How does a protein take hold of a surface where greasy helical side chains sit among polar groups and loop backbone? Covering hydrocarbon is generally favorable, but every polar group stripped of water needs a new partner. That was the problem facing a nanobody against our target, a DUF4326 domain-containing protein from Frankiaceae.

Here was the target: MATTTSTLVRPPRVRLSRARGWRMPAGTIKVDRTTRWGNPFDYRQLGRVEAIRRYIAWINGEGPDERPGGRRVGMVSRAWVLGHLPVLAGHPLACWCPPSTPGGPPICHADVLLDLANPGGGP

And here was the starting nanobody: QLQLVESGGGLVQAGGSLRLSCTASGSANLMGWFRQGPGKEREFVAVINTSGGNTYYVDSVKGRFTISRDNAKNTLYLQMNSLKSEDTAVYYCAAFNVSLDGAYSYWGKGTRVTVSS

The two are predicted to dock like this:
Amino acid sequence: MATTTSTLVRPPRVRLSRARGWRMPAGTIKVDRTTRWGNPFDYRQLGRVEAIRRYIAWINGEGPDERPGGRRVGMVSRAWVLGHLPVLAGHPLACWCPPSTPGGPPICHADVLLDLANPGGGP
Amino acid sequence: QLQLVESGGGLVQAGGSLRLSCTASGSANLMGWFRQGPGKEREFVAVINTSGGNTYYVDSVKGRFTISRDNAKNTLYLQMNSLKSEDTAVYYCAAFNVSLDGAYSYWGKGTRVTVSS
């Protein structure tokens, strides 16, 4: 990618793993609930479908800007996430959720972040 | 593809006011203003939810800046009052469409605001 022009390919979505020997690929940014990028709507309590639906509504401006994040994170902020999208551009993003089907709906917030951070990949 | 065009930037003295405009070629769920000052990273300024009109501001501009939109003209505004030198930046209009069918962000080319003392 170092010699690639400004026309960027959508970076991959990486699934985190606890498997022995697994390592996060270089340049990958973690966006799970242990980070400020995490979905404030916990899929373990709500289920994945409801968690992504609430995340989408929240990102679109519904409800308070700040909500409790994962345990050591404190509050997560919609404004902070949107303002820092450029930090994510060009990087693979990692979370625990299964990867989305190419061309299909987002499975989790990491799919949303990946698309927002890398504009120009539209249909 | 949504197109965003900013206007209204310029040179203004500290304590003065400017009004930025952003004309959009279509609608979006969320629209907002971001800025990048000299040597700084792009930062959030203000955002408005297009259906409910809810607004959110970064703390440093609360009480001084007002985001609004005109649905008939598909135009977003940022009224900037009591300007300070720290407000000097290129201001970008942004729009976000996020749904279960996909997520898209759109950015304008920016309009420059310079606040002199």

The structures were modeled and the effects on binding estimated from them, with nothing tested by experiment. Residues are numbered sequentially along each chain, without an antibody numbering scheme. Each variant was made from the best design so far, which I'll call the parent.

In the S105F variant, the predicted interaction with the target was greatly weakened. The binder's serine had rested against target L116 and hydrogen-bonded to its backbone. With phenylalanine, the nanobody could not be placed reliably. Losing the hydroxyl, adding a bulky ring, or both may have been responsible.

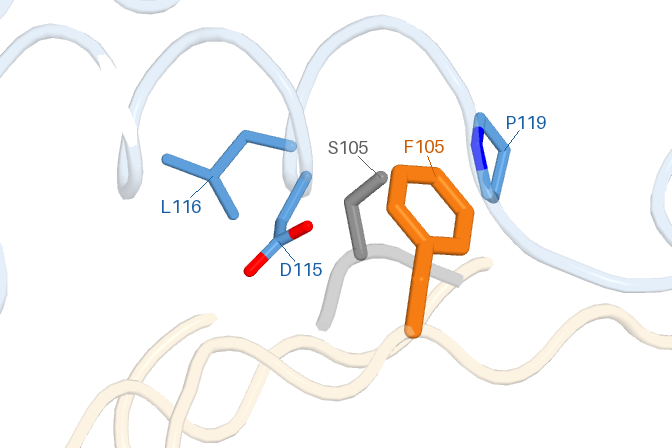
S105F near target D115, L116 and P119, with the old side chain in gray, the new one in orange and target residues in blue. The close-ups each come from a single predicted structure, whose polar contacts are dashed; a bond that most other predictions lack is treated as absent in the text.

The modeled interaction of the F96T variant lost strength against the parent. The binder's phenylalanine had lain across target L82 and L85, whereas threonine touched L116 instead. Elsewhere, binder N49 lost a hydrogen bond to the target backbone and binder N54 gained one. A small polar side chain probably covered the leucine pair poorly.

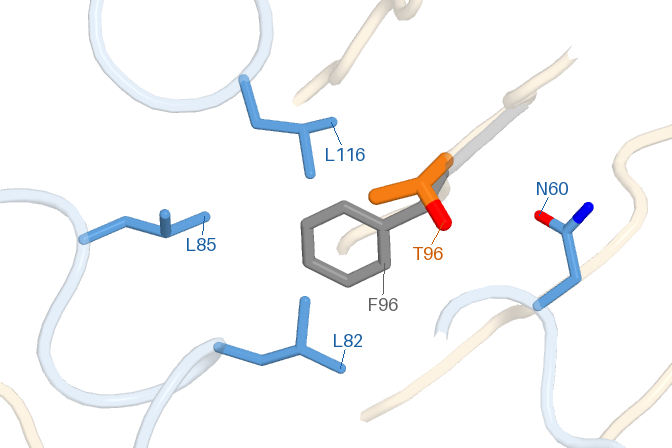
F96T among target N60, L82, L85 and L116.

The pair L30Y and S105R came out as strongly affinity-reducing in the prediction. In the parent, binder L30 touched target N60 and binder S105 held target L116, but the variant gave no trustworthy arrangement to compare. The earlier result cast suspicion on position 105, though the two mutations could not be separated.

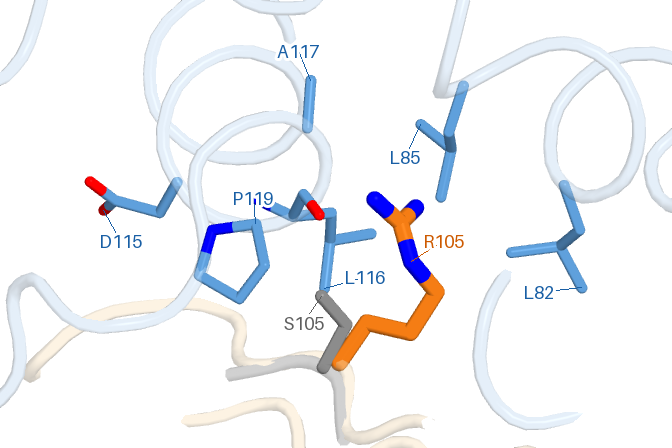
S105R near target D115, L116 and P119, with the variant laid onto the parent's pose.

For L30D, the computed consequence for complex formation was a gain, and this variant became the parent. Binder position 30 traded its contact with target N60 for one with L82. The binder's framework contacts shifted too: F34 went from target L82 to P86, F44 went from target A79 to G83, and V47 picked up target A79. Binder N49 lost its bond to the target's N60 backbone. Aspartate is an unlikely partner for leucine, so the benefit may have come from this wider resettling.

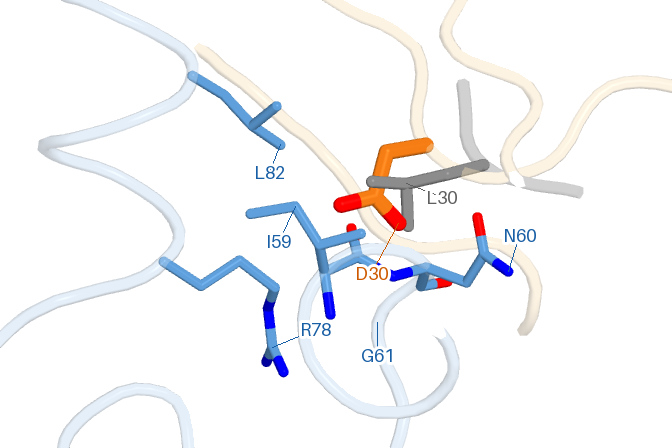
L30D beside target N60, R78 and L82.

For the V98I variant, we'd have expected weaker binding than the parent's. The binder's valine had nestled among target I56, I59, V112 and L116. Isoleucine kept the backbone hydrogen bond to target N60 but lost V112, and contacts gained elsewhere did not compensate. This hydrophobic pocket apparently suited valine's size better.

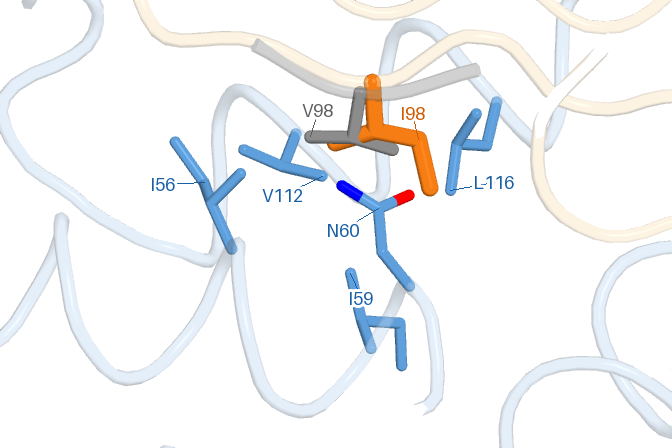
V98I among target I56, I59, N60, V112 and L116.

With S105D and Y106S together, the modeled interaction was severely weakened. In the parent, binder S105 and Y106 lay against target L116 and P123 respectively, each hydrogen-bonding to its partner's backbone. The variant had no dependable docking. A charge beside leucine and the loss of a ring beside proline were both plausible costs.

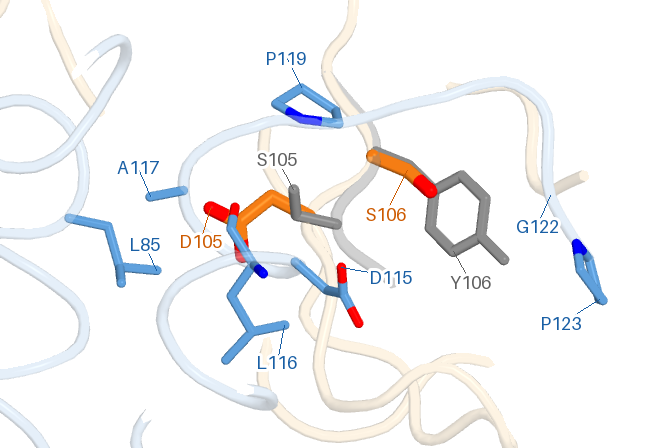
S105D and Y106S near target L116, P119 and P123, with the variant laid onto the parent's pose.

The variant carrying S105T and Y106L lost a great deal of predicted strength against the parent. Threonine kept the hydrogen bond to target L116 but no longer fitted against it, while leucine made no lasting contact in place of tyrosine's hold on target P123. Several contacts elsewhere also went. Keeping a hydroxyl at binder position 105 was therefore not enough in this pair.

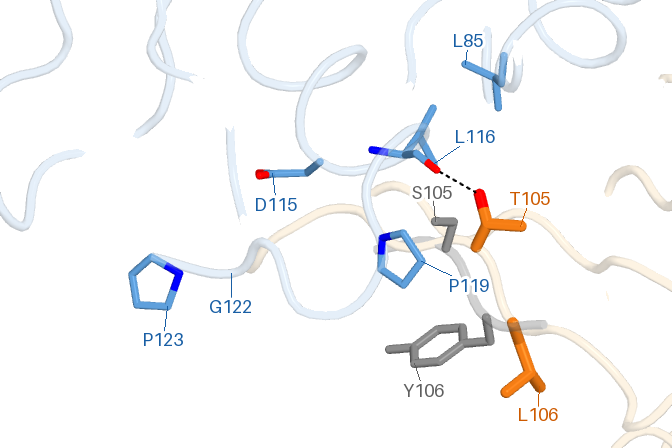
S105T and Y106L beside target L116, G122 and P123.

Y104V was computed to be sharply affinity-reducing. The binder's tyrosine had covered target G122 and P123, whereas valine only grazed L116. Binder Y106 also let go of target P123. The large ring may have helped organize this stretch of the binding loop, beyond any contacts of its own.

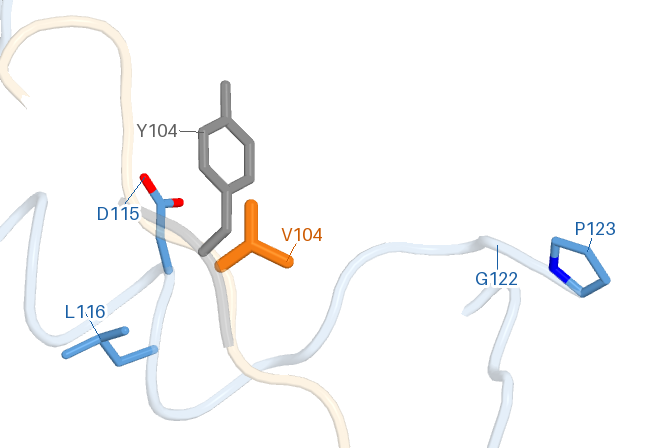
Y104V with target D115, L116, G122 and P123.

N49T made essentially no difference to predicted complex formation, so the parent stayed. The binder's asparagine, by now hydrogen-bonded to the backbone of target G61, gave way to a threonine that simply leaned on that glycine. Binder Y104 lost its contacts with target G122 and P123 as well, suggesting that those contacts alone did not explain the cost of Y104V.

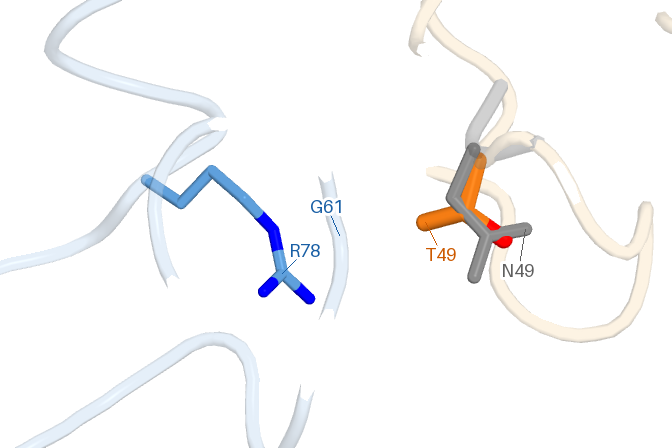
N49T beside target G61 and R78.

For S105Y, we'd have expected binding far weaker than the parent's. Where the binder's serine had fitted against target L116, tyrosine left no convincing model of the complex. It offered a hydroxyl, but at the far end of a large ring. Taken with S105F, this suggested there was little room here.

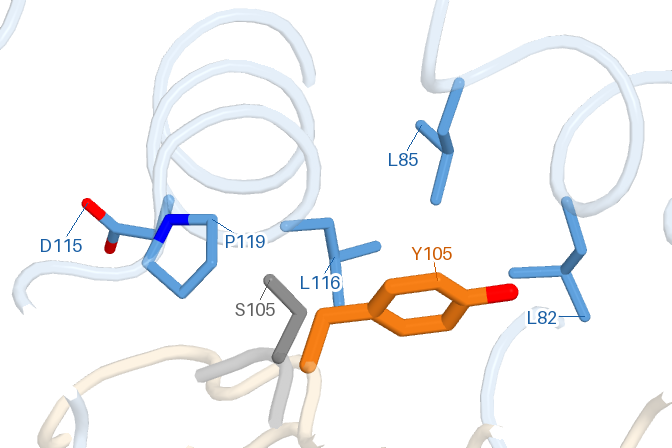
S105Y near target L85, D115, L116 and P119.

In the variant combining S99V and Y106M, the predicted interaction was much weakened. Binder S99 had only brushed target I56 and P106, while binder Y106 had held target P123. No reliable pose emerged afterward. Methionine lacks tyrosine's ring and hydroxyl, and a branched valine could have disturbed the loop, so neither could be singled out.

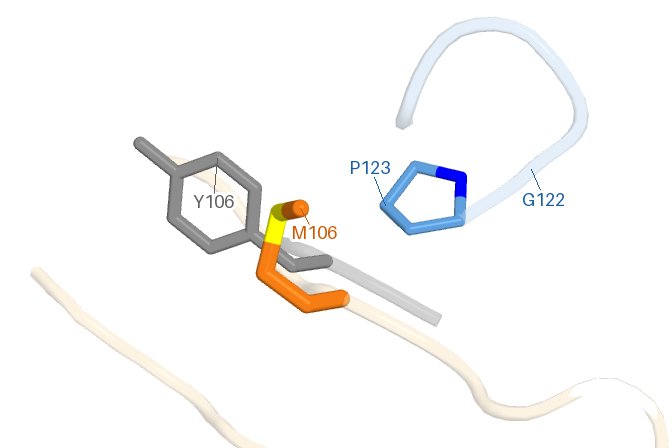
Y106M beside target G122 and P123.

The modeled interaction of the T50R variant gained strength over the parent, and the mutation was carried forward alongside L30D. The binder's threonine had scarcely reached target N60, and arginine found no steady partner. Binder Y104 even lost its contacts with target G122 and P123, and binder Y106 its hydrogen bond. The contacts did not explain this gain.

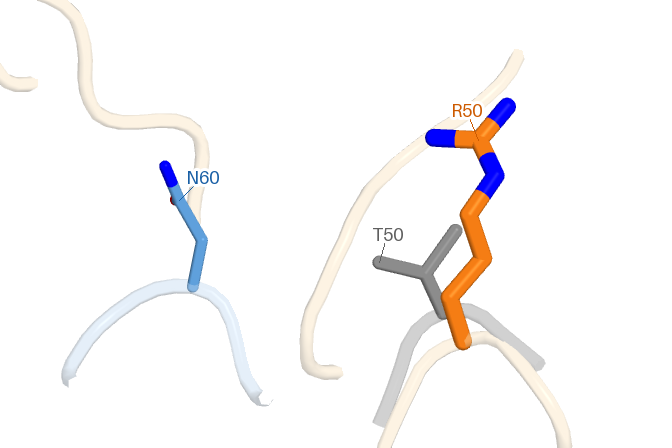
T50R near target N60.

Together, D30L and G52D were predicted to be affinity-enhancing, giving a new parent that also kept R50. By this stage, binder D30 had a salt bridge to target R78 and a contact with L82. The restored leucine gave up the charge pairing but spread across target N60, G61, R78 and L82. Binder N29 shifted its hydrogen bond to the backbone of target N60, and binder V98 gained packing against target N60 while losing V112. Binder position 52 made no steady contact before or after. Broader packing may have helped, but leucine had earlier ranked below aspartate, so I can't credit it alone.

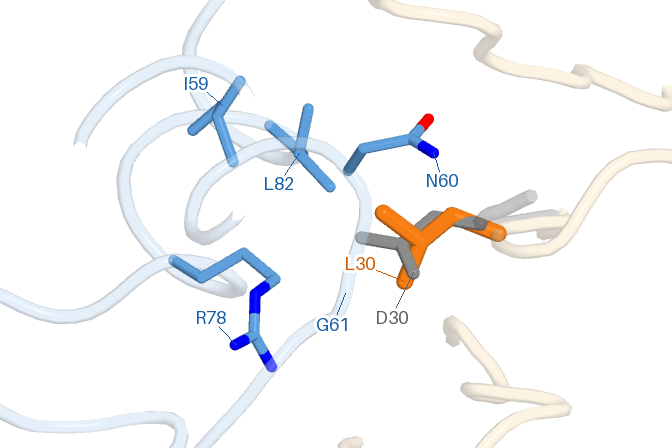
D30L among target N60, G61, R78 and L82.

For N29T, the computed effect on complex formation was negligible, and the asparagine stayed. The binder's hydrogen bond to the backbone of target N60 gave way to glancing contacts with N60 and G61. Meanwhile, binder S51 gained a bond to the target's G61 backbone, which may have offset the loss.

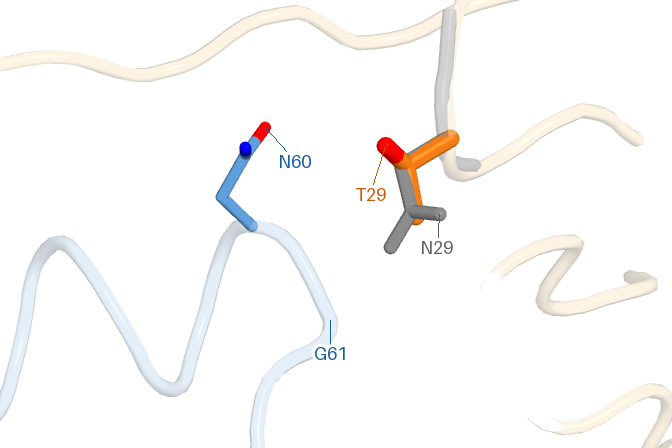
N29T beside target N60 and G61.

For Y56F, we'd have expected binding on par with the parent's, and the mutation was not kept. Both rings lay against target D65 and A79, although binder V47 lost its own contact with A79. The hydrogen bonds that binder Y56 made in the starting design were already absent in this parent, so its hydroxyl probably had little to contribute.

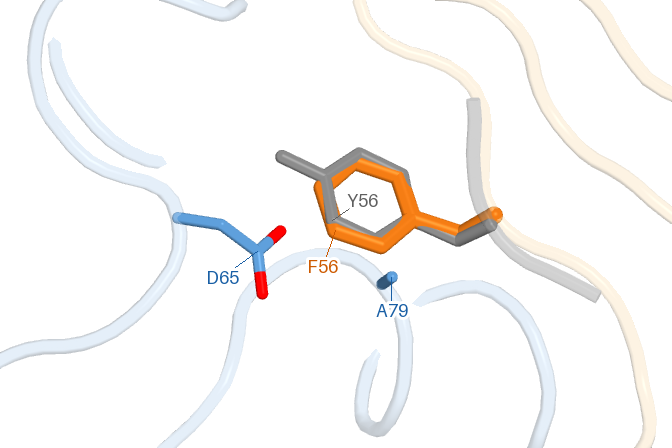
Y56F beside target D65 and A79.

In the variant with L30F and F96I, the modeled interaction was weakened. At binder position 30, phenylalanine kept leucine's partners and added target I59. At position 96, isoleucine kept target L82 but exchanged L85 for L116. That echoed F96T, which had also lost target L85, although here either mutation could have carried the cost.

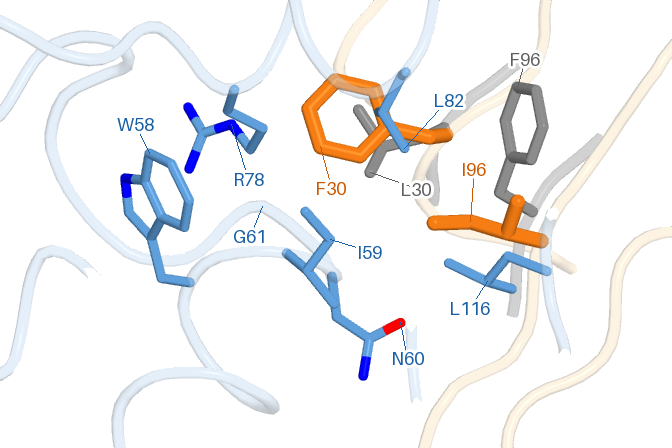
L30F and F96I among target I59, N60, R78, L82 and L116.

The A103E variant roughly kept the parent's predicted strength and did not replace it. The binder's alanine had touched target V112 and L116, whereas glutamate hydrogen-bonded to the backbone of target G120. Binder F96 picked up target L116, and binder V98 and Y104 picked up target V112, perhaps covering what alanine had left.

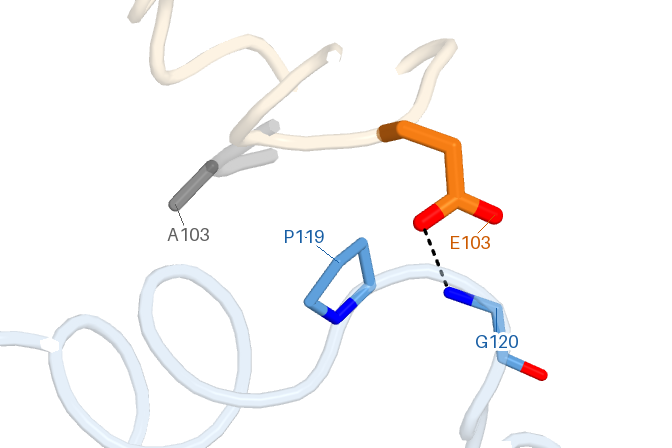
A103E near target P119 and G120, with the parent laid onto the variant's pose.

The best design overall was thus the starting nanobody with T50R and G52D: QLQLVESGGGLVQAGGSLRLSCTASGSANLMGWFRQGPGKEREFVAVINRSDGNTYYVDSVKGRFTISRDNAKNTLYLQMNSLKSEDTAVYYCAAFNVSLDGAYSYWGKGTRVTVSS

Its predicted binding ranked far above the start's, with a confidently modeled interface. Position 30 had returned to leucine, and neither remaining mutation made steady contact with the target. They may have acted through loop shape or longer-range electrostatics, but the contacts could not settle that.

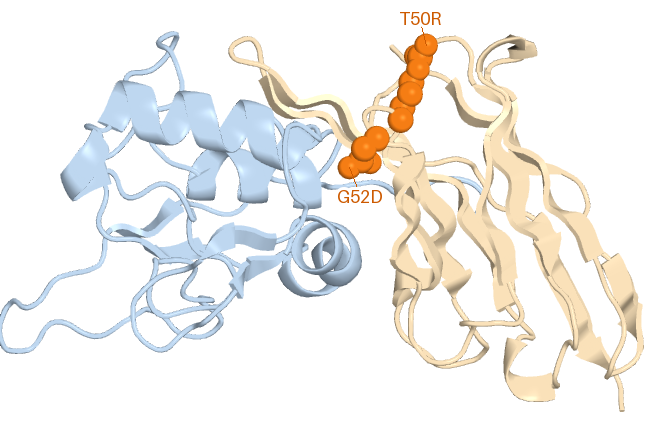
The whole final complex, with the target in pale blue, the binder in pale orange and side chains that differ from the start as orange spheres.

So what did this target want from a binder? The predictions favored a hydrophobic center, with a compact valine at binder position 98 against target I56, I59 and L116, and an aromatic ring at 96 over target L82 and L85. Beside that center, they favored a small serine at 105, bonded to the target's L116 backbone, and tyrosine at 104. Tyrosine at 106 also looked worth keeping, though it was only ever changed in pairs. Binder F34, R42, F44 and V47 covered the target from A79 to P86. Position 30 accommodated leucine or aspartate, and the best combination put leucine there with R50 and D52.

There was more freedom at binder positions 29, 49, 56 and 103, where the single mutations tried changed little. What the predictions advised against was a bulky side chain at 105, even slightly more bulk at 98, and trading the rings at 96 or 104 for small branched side chains.